Fitting a nanobody to a PadR domain

How can a binder cover a surface that is part aromatic, part charged and part bare backbone, without burying polar groups that have no partner? That is the problem posed by this site on the PadR transcription regulator N-terminal domain-containing protein from Clostridia. The binder is a 120-residue nanobody, numbered sequentially along its chain, as is the target. All structures and binding changes here are a model's predictions, not observations.

Target: MMKKGIVTKYKINRLDYLILITLDRLNMTDCYRSMTITEIMSENEYALGVRTNVYKRIKKLIELGYIKKGVIDNHADTFYITEVGKKII

Starting nanobody: QVKLQQSGGGLVQPGGSLRLSCAASESFFSSYPMGWYRQAPGNQRELVATITSSGNQYYADSVKGRFTISRDNAKNTVYLQMNNLEPGDTAVYYCNLLERKTAPDPKDYWGQGTQVTVSS

A model of the two together, with the target as the first chain:
């Protein structure tokens, strides 16, 4: 019973996948090597939709351990992909 | 093209201190975060400390309280003050400037490396 809760952790949607591959492809893998939401969206030519939805997905990816917050630069949060996140894509 | 010239380093006894410097050849230095990495023989390069363009400082857990990163934008230089050195700090130290503006091609610039040896 308790072990079936783990299965729901890899139900990521298409937007999640695009965020993760963006970070992985650009080698954004530590708190210094990290991207803002604006940079992630710009890398996808703003095809990811609205910023608030991208932020919602990033919060979920952090909860799942696939992304972590990096340094804050110029008052903006940054994000990077973890080793766990790299394994699901 | 950015050139990063490192200086400092050397041999020191446990408990000693060293200060590493990394000077950039270009005036846009202040616009980007800078980081220090280190690499011991047989290991992957690891992030030691970073300082953002706004001056926020971040450290690896292994060096917190012992190392201090700082920058002097007038001299285009970043520093790593290393206190209470331990044998485990022995490594080649590299500075990095990450030009993280836009894809598709973020640019890395690396210093030449500076050996730090902490002898027991």
């Amino acid at each position: 019973m308790m072990k079936k809760g783990i299965v729901t952790k890899y139900k990521i949607n298409r937007l999640d996948y695009l965020i993760l591959i963006t970070l992985d492809r650009l080698n954004m893998t530590d708190c210094y090597r990290s991207m803002t939401i604006t940079e992630i969206m710009s890398e996808n030519e703003y095809a990811l939709g609205v910023r608030t939805n991208v932020y919602k997905r990033i919060k979920k990816l952090i909860e799942l351990g696939y992304i972590k917050k990096g340094v804050i630069d110029n008052h903006a949060d940054t994000f990077y992909i973890t080793e766990v996140g790299k394994k699901i894509i | 093209q950015v050139k990063l010239q490192q200086s400092g380093g050397g041999l020191v006894q446990p408990g000693g201190s060293l200060r590493l410097s990394c000077a950039a050849s270009e005036s846009f230095f202040s616009s980007y975060p800078m980081g220090w990495y280190r690499q011991a023989p047989g290991n992957q390069r690891e992030l030691v400390a970073t300082i953002t363009s706004s001056g926020n400082q971040y450290y690896a857990d292994s060096v917190k309280g012992r190392f201090t990163i700082s920058r002097d934008n007038a001299k285009n230089t970043v520093y790593l003050q290393m206190n209470n050195l331990e044998p485990g700090d022995t490594a080649v130290y590299y500075c990095n400037l990450l030009e993280r503006k836009t894809a598709p091609d973020p640019k890395d610039y690396w210093g030449q490396g500076t050996q730090v040896t902490v002898s027991s």

On the target, a loop presents D30, Y32 and R33, a strand presents V71, I72 and D73, and helices contribute L26, E39, S42 and E43. The nanobody meets these with its framework and its three binding loops, CDR1 to CDR3. Each design changes the binder and is compared with the template, meaning the best sequence so far.

We begin with T52N, N96F, K101R and A103L. In CDR2, T52 rests against the target's V71. In CDR3, N96 hydrogen-bonds to target Y32, K101 grazes target E39, and A103 has no stable partner. Under these changes, predicted affinity goes down, and the template stays. The model cannot place the variant reliably. Phenylalanine lacks asparagine's polar side chain, a possible cause, though no change is tested alone.

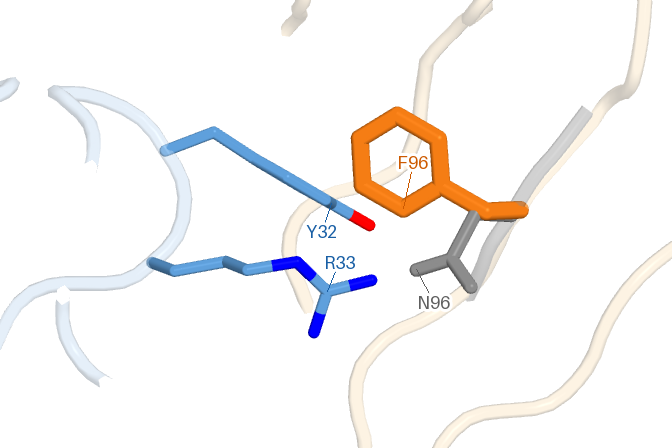
N96F laid onto the template's pose near target Y32 and R33, with the old side chain gray, the new orange and target residues blue. Dashes in these pictures mark polar contacts in a single prediction; the text goes by what most predictions agree on, which may be fewer bonds.

Next come S53D and S54I in CDR2. S53 hydrogen-bonds to the target's D73 and N74, which S54 only brushes. The pair likely leaves complex formation about unaffected and is not kept. The new D53 puts negative charge near target D73, and I54 hardly reaches N74. The contacts do not explain why this apparent mismatch costs so little.

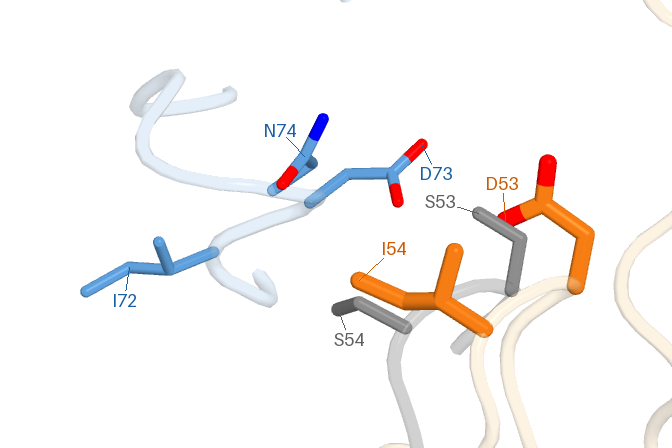
S53D and S54I with target I72, D73 and N74.

In CDR1, consider P33A and M34V. P33 lies against the target's Y32 and makes a backbone hydrogen bond with it, while M34 has little contact. The pair raises predicted affinity and becomes the template. A33 keeps proline's contacts and V34 stays marginal. Binder R100 gains a bond to the Y32 backbone, while binder Y37 loses one to target R33. The loop may settle better around the tyrosine, but neither change can be credited separately.

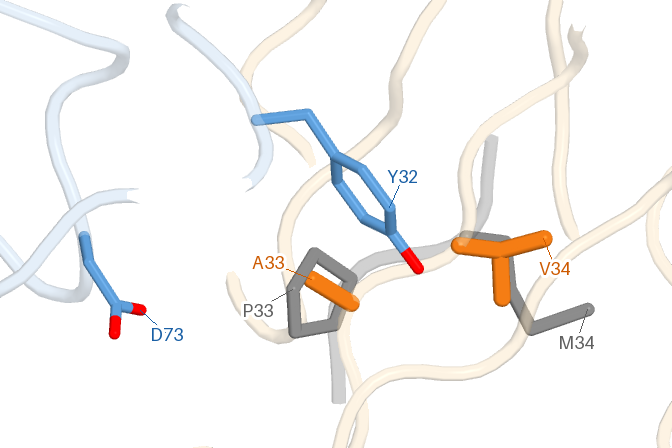
P33A and M34V with target Y32 and D73.

N56R and D108M replace two polar contacts. In CDR2, N56 hydrogen-bonds to the backbone of target I72, and in CDR3, D108 forms a salt bridge with target R33. The prediction is a large regression from the template, with no dependable binding geometry. Methionine cannot pair with arginine's charge, but the design does not reveal which change is responsible.

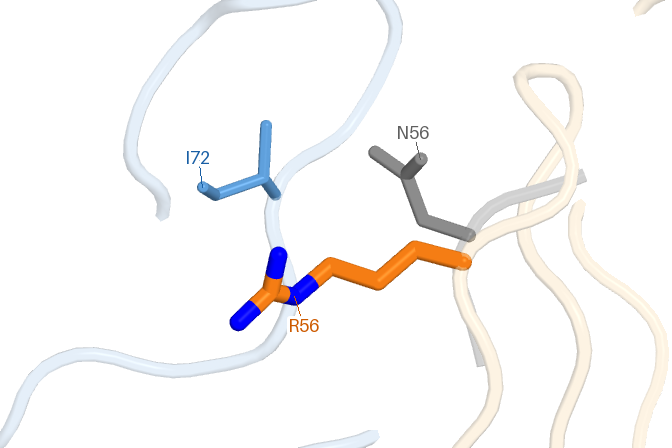
N56R beside target I72.

G35Y, S53N, R100Q and P106F span all three loops. G35 makes a backbone hydrogen bond with target Y32, and S53 now only skims target D73. R100 forms a salt bridge with D73 and bonds to the target backbone at Y32 and S34, while P106 leans on target L26 and M28. Computed affinity falls sharply, and the pose is uncertain. Crowding at position 35 and loss of the arginine's charge are both plausible causes.

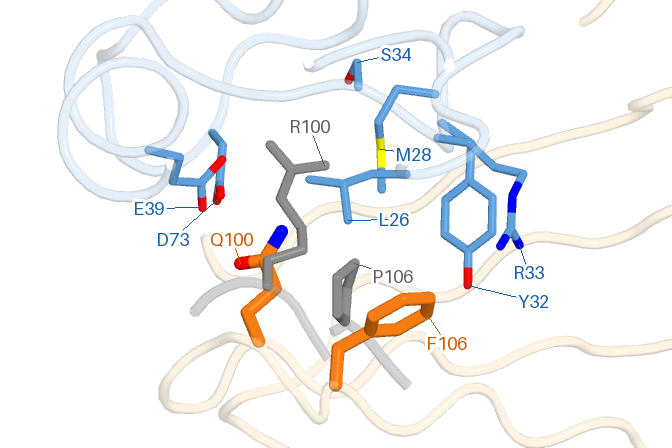
R100Q and P106F laid onto the template's pose, with target L26, M28, Y32, R33, S34, E39 and D73.

F29S and V34I return us to CDR1, where F29 has no regular target contact and V34 scarcely meets target Y32. The predicted verdict is an impaired binder, so the template stands. The new residues are just as remote, yet binder N96 stops packing against Y32. An indirect shift in the loops may be responsible.

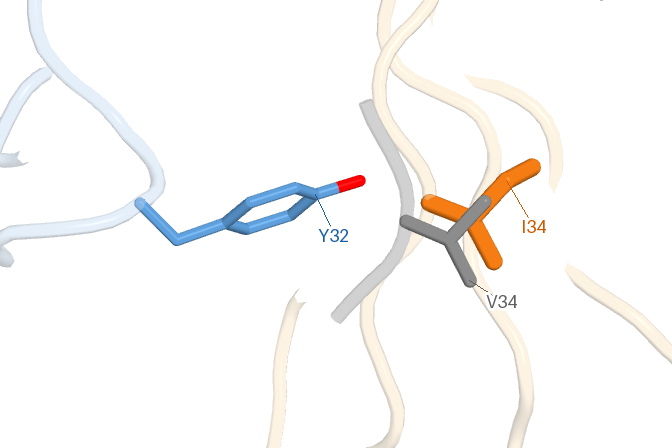
V34I near target Y32.

Now take N56S, Y58G, N96R and T102D. The old residues bond to the target's I72 backbone, cover its V71, hydrogen-bond to its Y32 and rest on its S42, respectively. Under this set, modelled affinity drops steeply, and no trustworthy pose emerges. Glycine removes an aromatic surface and arginine brings bulk and charge next to Y32, so either could contribute.

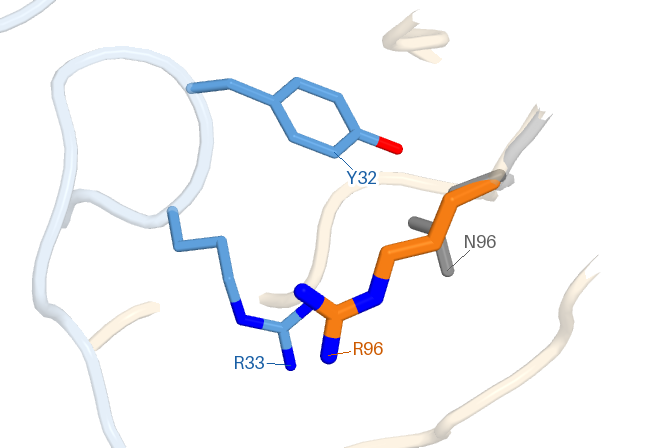
N96R laid onto the template's pose near target Y32 and R33.

D105E lengthens an acidic CDR3 residue that lightly touches the target's L26 and E43. It likely leaves complex formation essentially unchanged and is not adopted. E105 finds no lasting partner, although binder Y37 recovers its bond to target R33. Exchanging one acid for another at the rim probably alters little.

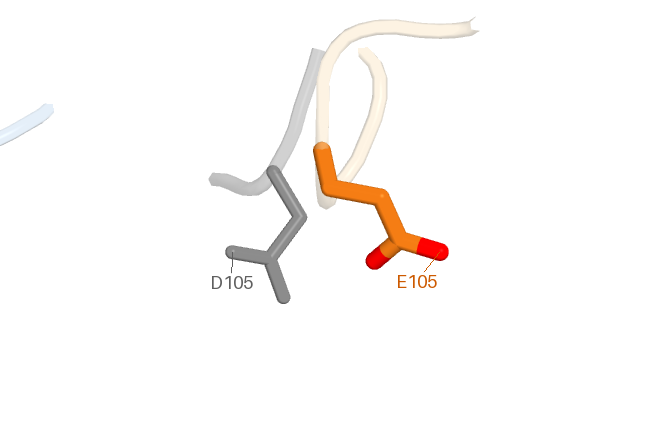
D105E, with no target residue close enough to draw.

N56A and Y58S concern the CDR2 residues that bond to the target's I72 backbone and cover its V71. Together they lower predicted affinity, and the model loses confidence in the placement. Both side chains shrink, which probably weakens the hold on the strand. Their separate shares are unknown.

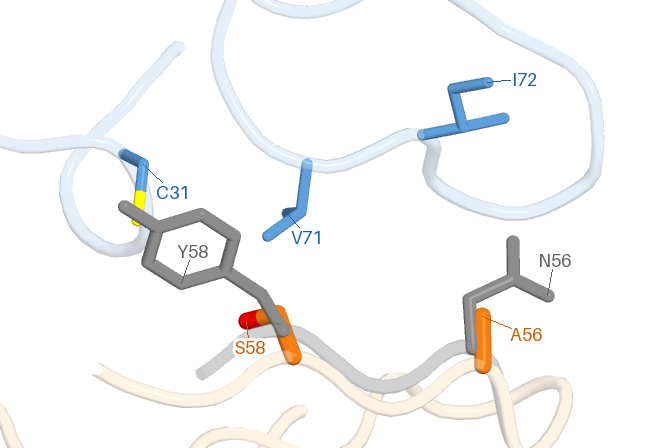
Y58S and N56A with target C31, V71 and I72.

G35M alters just the glycine whose backbone hydrogen-bonds to target Y32. The computed result is a large regression, without a credible pose. Here one change carries the whole effect. Glycine probably leaves room for the target's ring that methionine would fill, an explanation that also fits the earlier design containing G35Y.

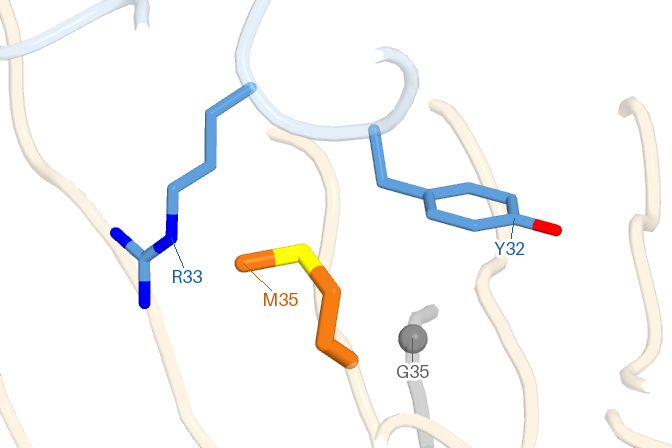
The binder's G35M with target Y32 and R33.

R100F and P104A both lie in CDR3. R100 pairs with target D73 and bonds to the Y32 and S34 backbone, whereas P104 only grazes target E43. Predicted affinity decreases relative to the template, and the complex is poorly defined. The arginine is the likelier cause, since phenylalanine offers neither its charge nor its side-chain hydrogen bonds.

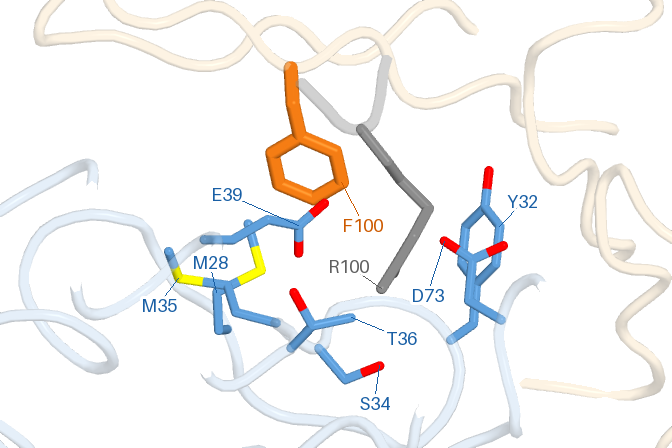
R100F laid onto the template's pose, with target M28, Y32, S34, M35, T36, E39 and D73.

Consider A33Y, G35N, T50D and N56A. Binder A33, G35 and T50 all contact target Y32, and N56 bonds to the target's I72 backbone. The model's verdict is a severely impaired binder that it cannot dock with confidence. Added bulk and charge around the target's ring probably spoil its pocket, though the changes cannot be ranked.

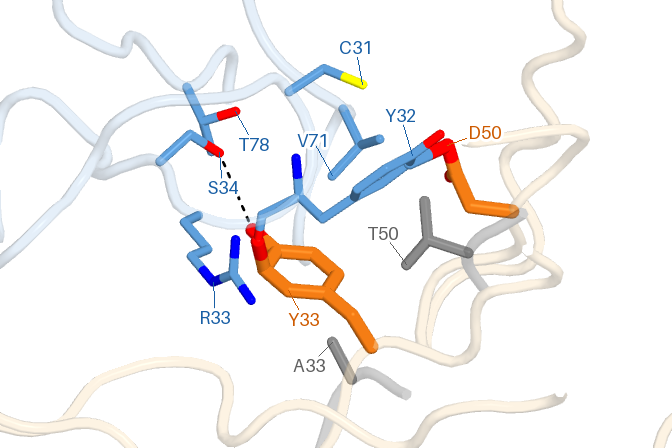
A33Y and T50D with target C31, Y32, R33, S34, V71 and T78.

P104G and D105G replace CDR3 residues that sit loosely by target E43, with D105 also near target L26. Under this pair, predicted affinity goes up, giving a new template. The glycines make little contact themselves, but binder R100 and K101 now pack against target E39, while R100 gives up its bond to the Y32 backbone. A more flexible loop with less negative charge may suit this acidic helix.

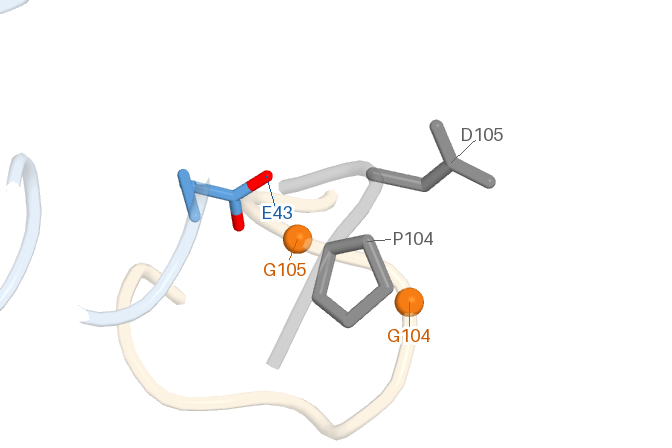
P104G and D105G near target E43.

T52R and K101Y change the residues lying against the target's V71 and E39, respectively. The pair likely disfavors complex formation strongly, and no reliable arrangement is found. Arginine may be too long for threonine's place on the strand, and tyrosine removes a positive charge beside a glutamate. Either could matter.

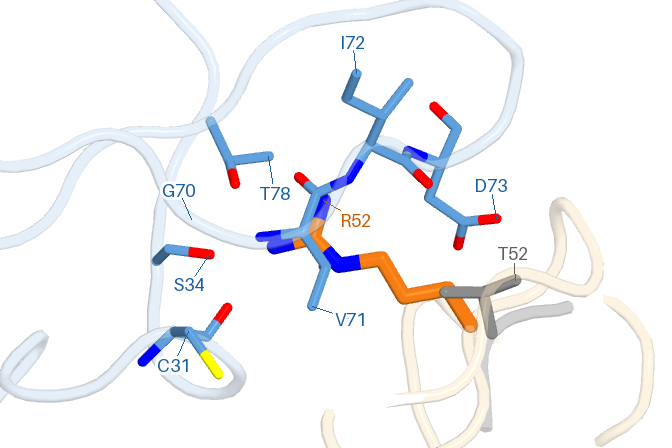
T52R laid onto the template's pose, with target C31, S34, G70, V71, I72, D73 and T78.

S54D changes a CDR2 serine that currently has no steady partner. It raises modelled affinity and joins the template. D54 packs against target N74 and hydrogen-bonds to its backbone. In CDR3, K101 trades packing on target E39 for a backbone bond, G104 bonds to target S42, and P106 shifts from target L26 to M35. These gains apparently outweigh the like charge of nearby target D73, so charge alone is an incomplete guide.

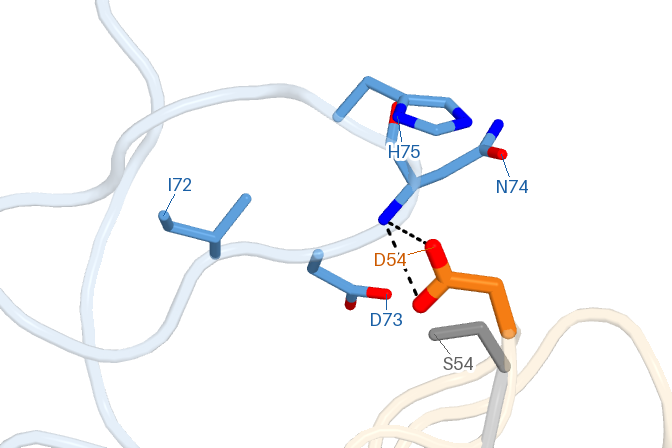
S54D with target I72, D73, N74 and H75.

Next are S53Y and L98M. S53 now hydrogen-bonds to target D73, and L98, in CDR3, packs against target Y32 and makes a backbone bond with it. The prediction is a large step down from the template. M98 keeps leucine's contacts and adds target R33, while Y53 engages N74 instead of D73. Binder T52 and D54 lose packing on D73 and N74, and G104 loses its bond to S42. The bulky tyrosine may displace CDR2, although methionine cannot be cleared.

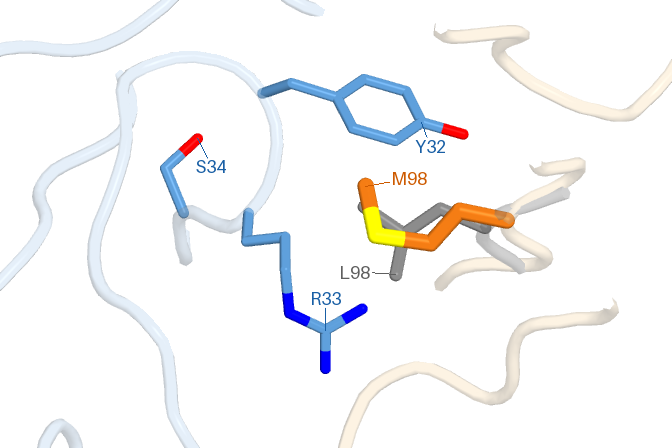
L98M with target Y32, R33 and S34.

F29S, N56R, A103G and D108T come together. F29 has no stable contact, N56 bonds to the target's I72 backbone, A103 brushes target S42, and D108 forms a salt bridge with target R33. Predicted affinity increases, and all four enter the template. S29 stays clear of the target and the other new residues touch it only lightly. Binder Y37 now hydrogen-bonds to R33 and L98 packs against it, while Y58 and K101 lose bonds to target I72 and E39. These contacts do not clearly explain the gain. F29S and N56R both appeared in poorer designs earlier, which shows why a group's result cannot be assigned to each member.

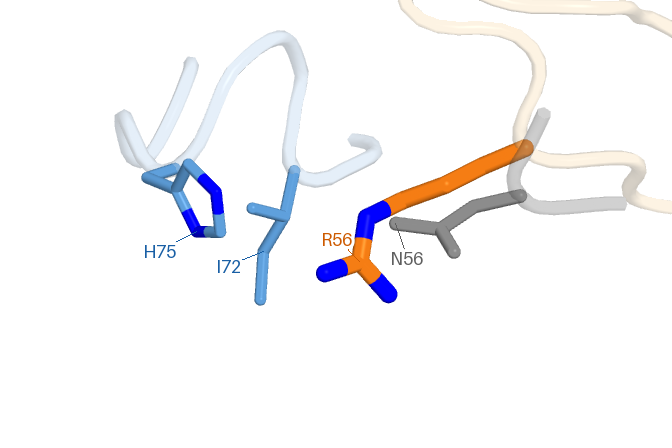
N56R with target I72 and H75.

S53D and G104K alter the serine bonded to target D73 and the glycine whose backbone bonds to target S42. The computed verdict is a much weaker binder, and the template stays. D53 keeps a backbone bond with D73 and gains a bond to N74, but sets acid beside acid. K104 loses the S42 bond. S53D was tolerated alongside S54I, so the cost may come from clustering with binder D54, from losing the glycine, or from both.

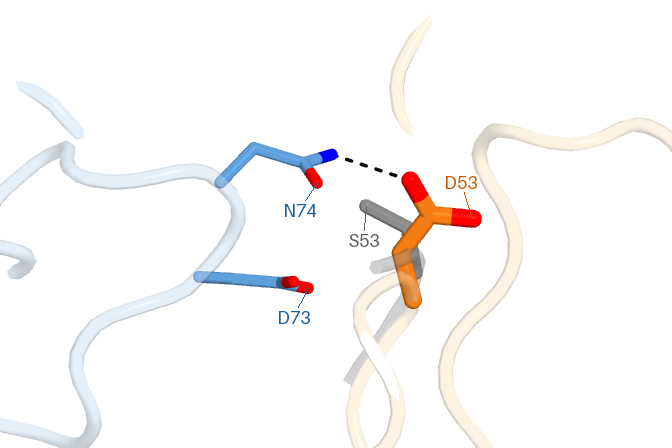
S53D with target D73 and N74.

Now consider R56H, N96E, L97F and R100S. R56 skims target I72 and H75, N96 hydrogen-bonds to target Y32, L97 hardly meets that tyrosine, and R100 forms salt bridges with target E39 and D73. Under these changes, expected affinity goes down sharply, and the pose is unresolved. Adding an acid beside Y32 and removing the bridging arginine are plausible causes, though neither is isolated.

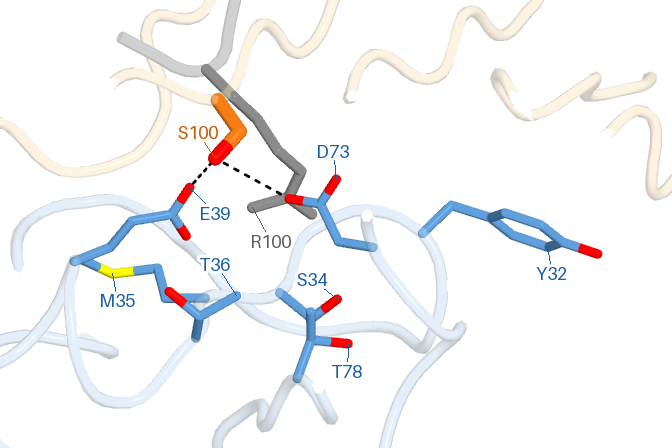
R100S with target Y32, S34, M35, T36, E39, D73 and T78.

The best design is therefore the template that carries F29S, P33A, M34V, S54D, N56R, A103G, P104G, D105G and D108T. It is predicted to bind far better than the starting nanobody, with a confidently modelled interface.

Final nanobody: QVKLQQSGGGLVQPGGSLRLSCAASESFSSSYAVGWYRQAPGNQRELVATITSDGRQYYADSVKGRFTISRDNAKNTVYLQMNNLEPGDTAVYYCNLLERKTGGGPKTYWGQGTQVTVSS

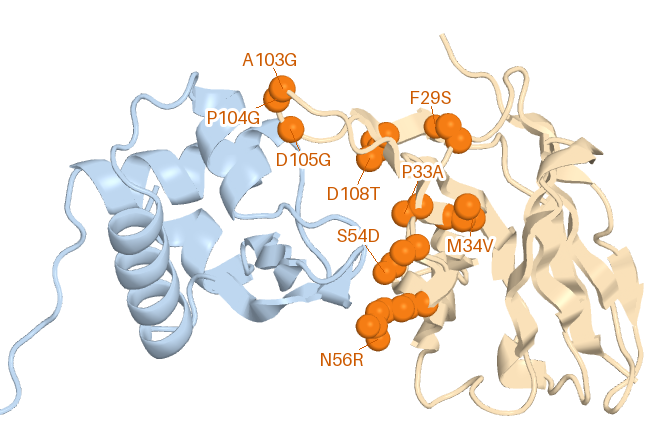
The final complex, with the target pale blue, the binder pale orange and side chains that differ from the start as orange spheres.

What does this target want? The predictions favor a close pocket for its Y32, built from the binder's small A33 and G35, the packing side chains of Y37, L47, T50 and L98, and the neutral, hydrogen-bonding N96. They also favor keeping binder R100 between the target's acids E39 and D73. Along the target's strand, they support a compact T52 and an aromatic Y58 on V71, a small polar S53 at D73, and D54 reaching the N74 backbone. Against the helix, they favor a glycine-rich CDR3 whose backbone bonds to target S42 and E43, followed by P106 on the target's methionines. The binder's original contacts from N56 and D108 appear dispensable in the right setting.

The predictions argue against bulk at binder position 35, the clearest warning because it is tested alone. With less certainty, since the changes come in groups, they also discourage replacing N96 or R100, enlarging T52, shrinking Y58, and putting a large ring at 53 or an acid there alongside D54.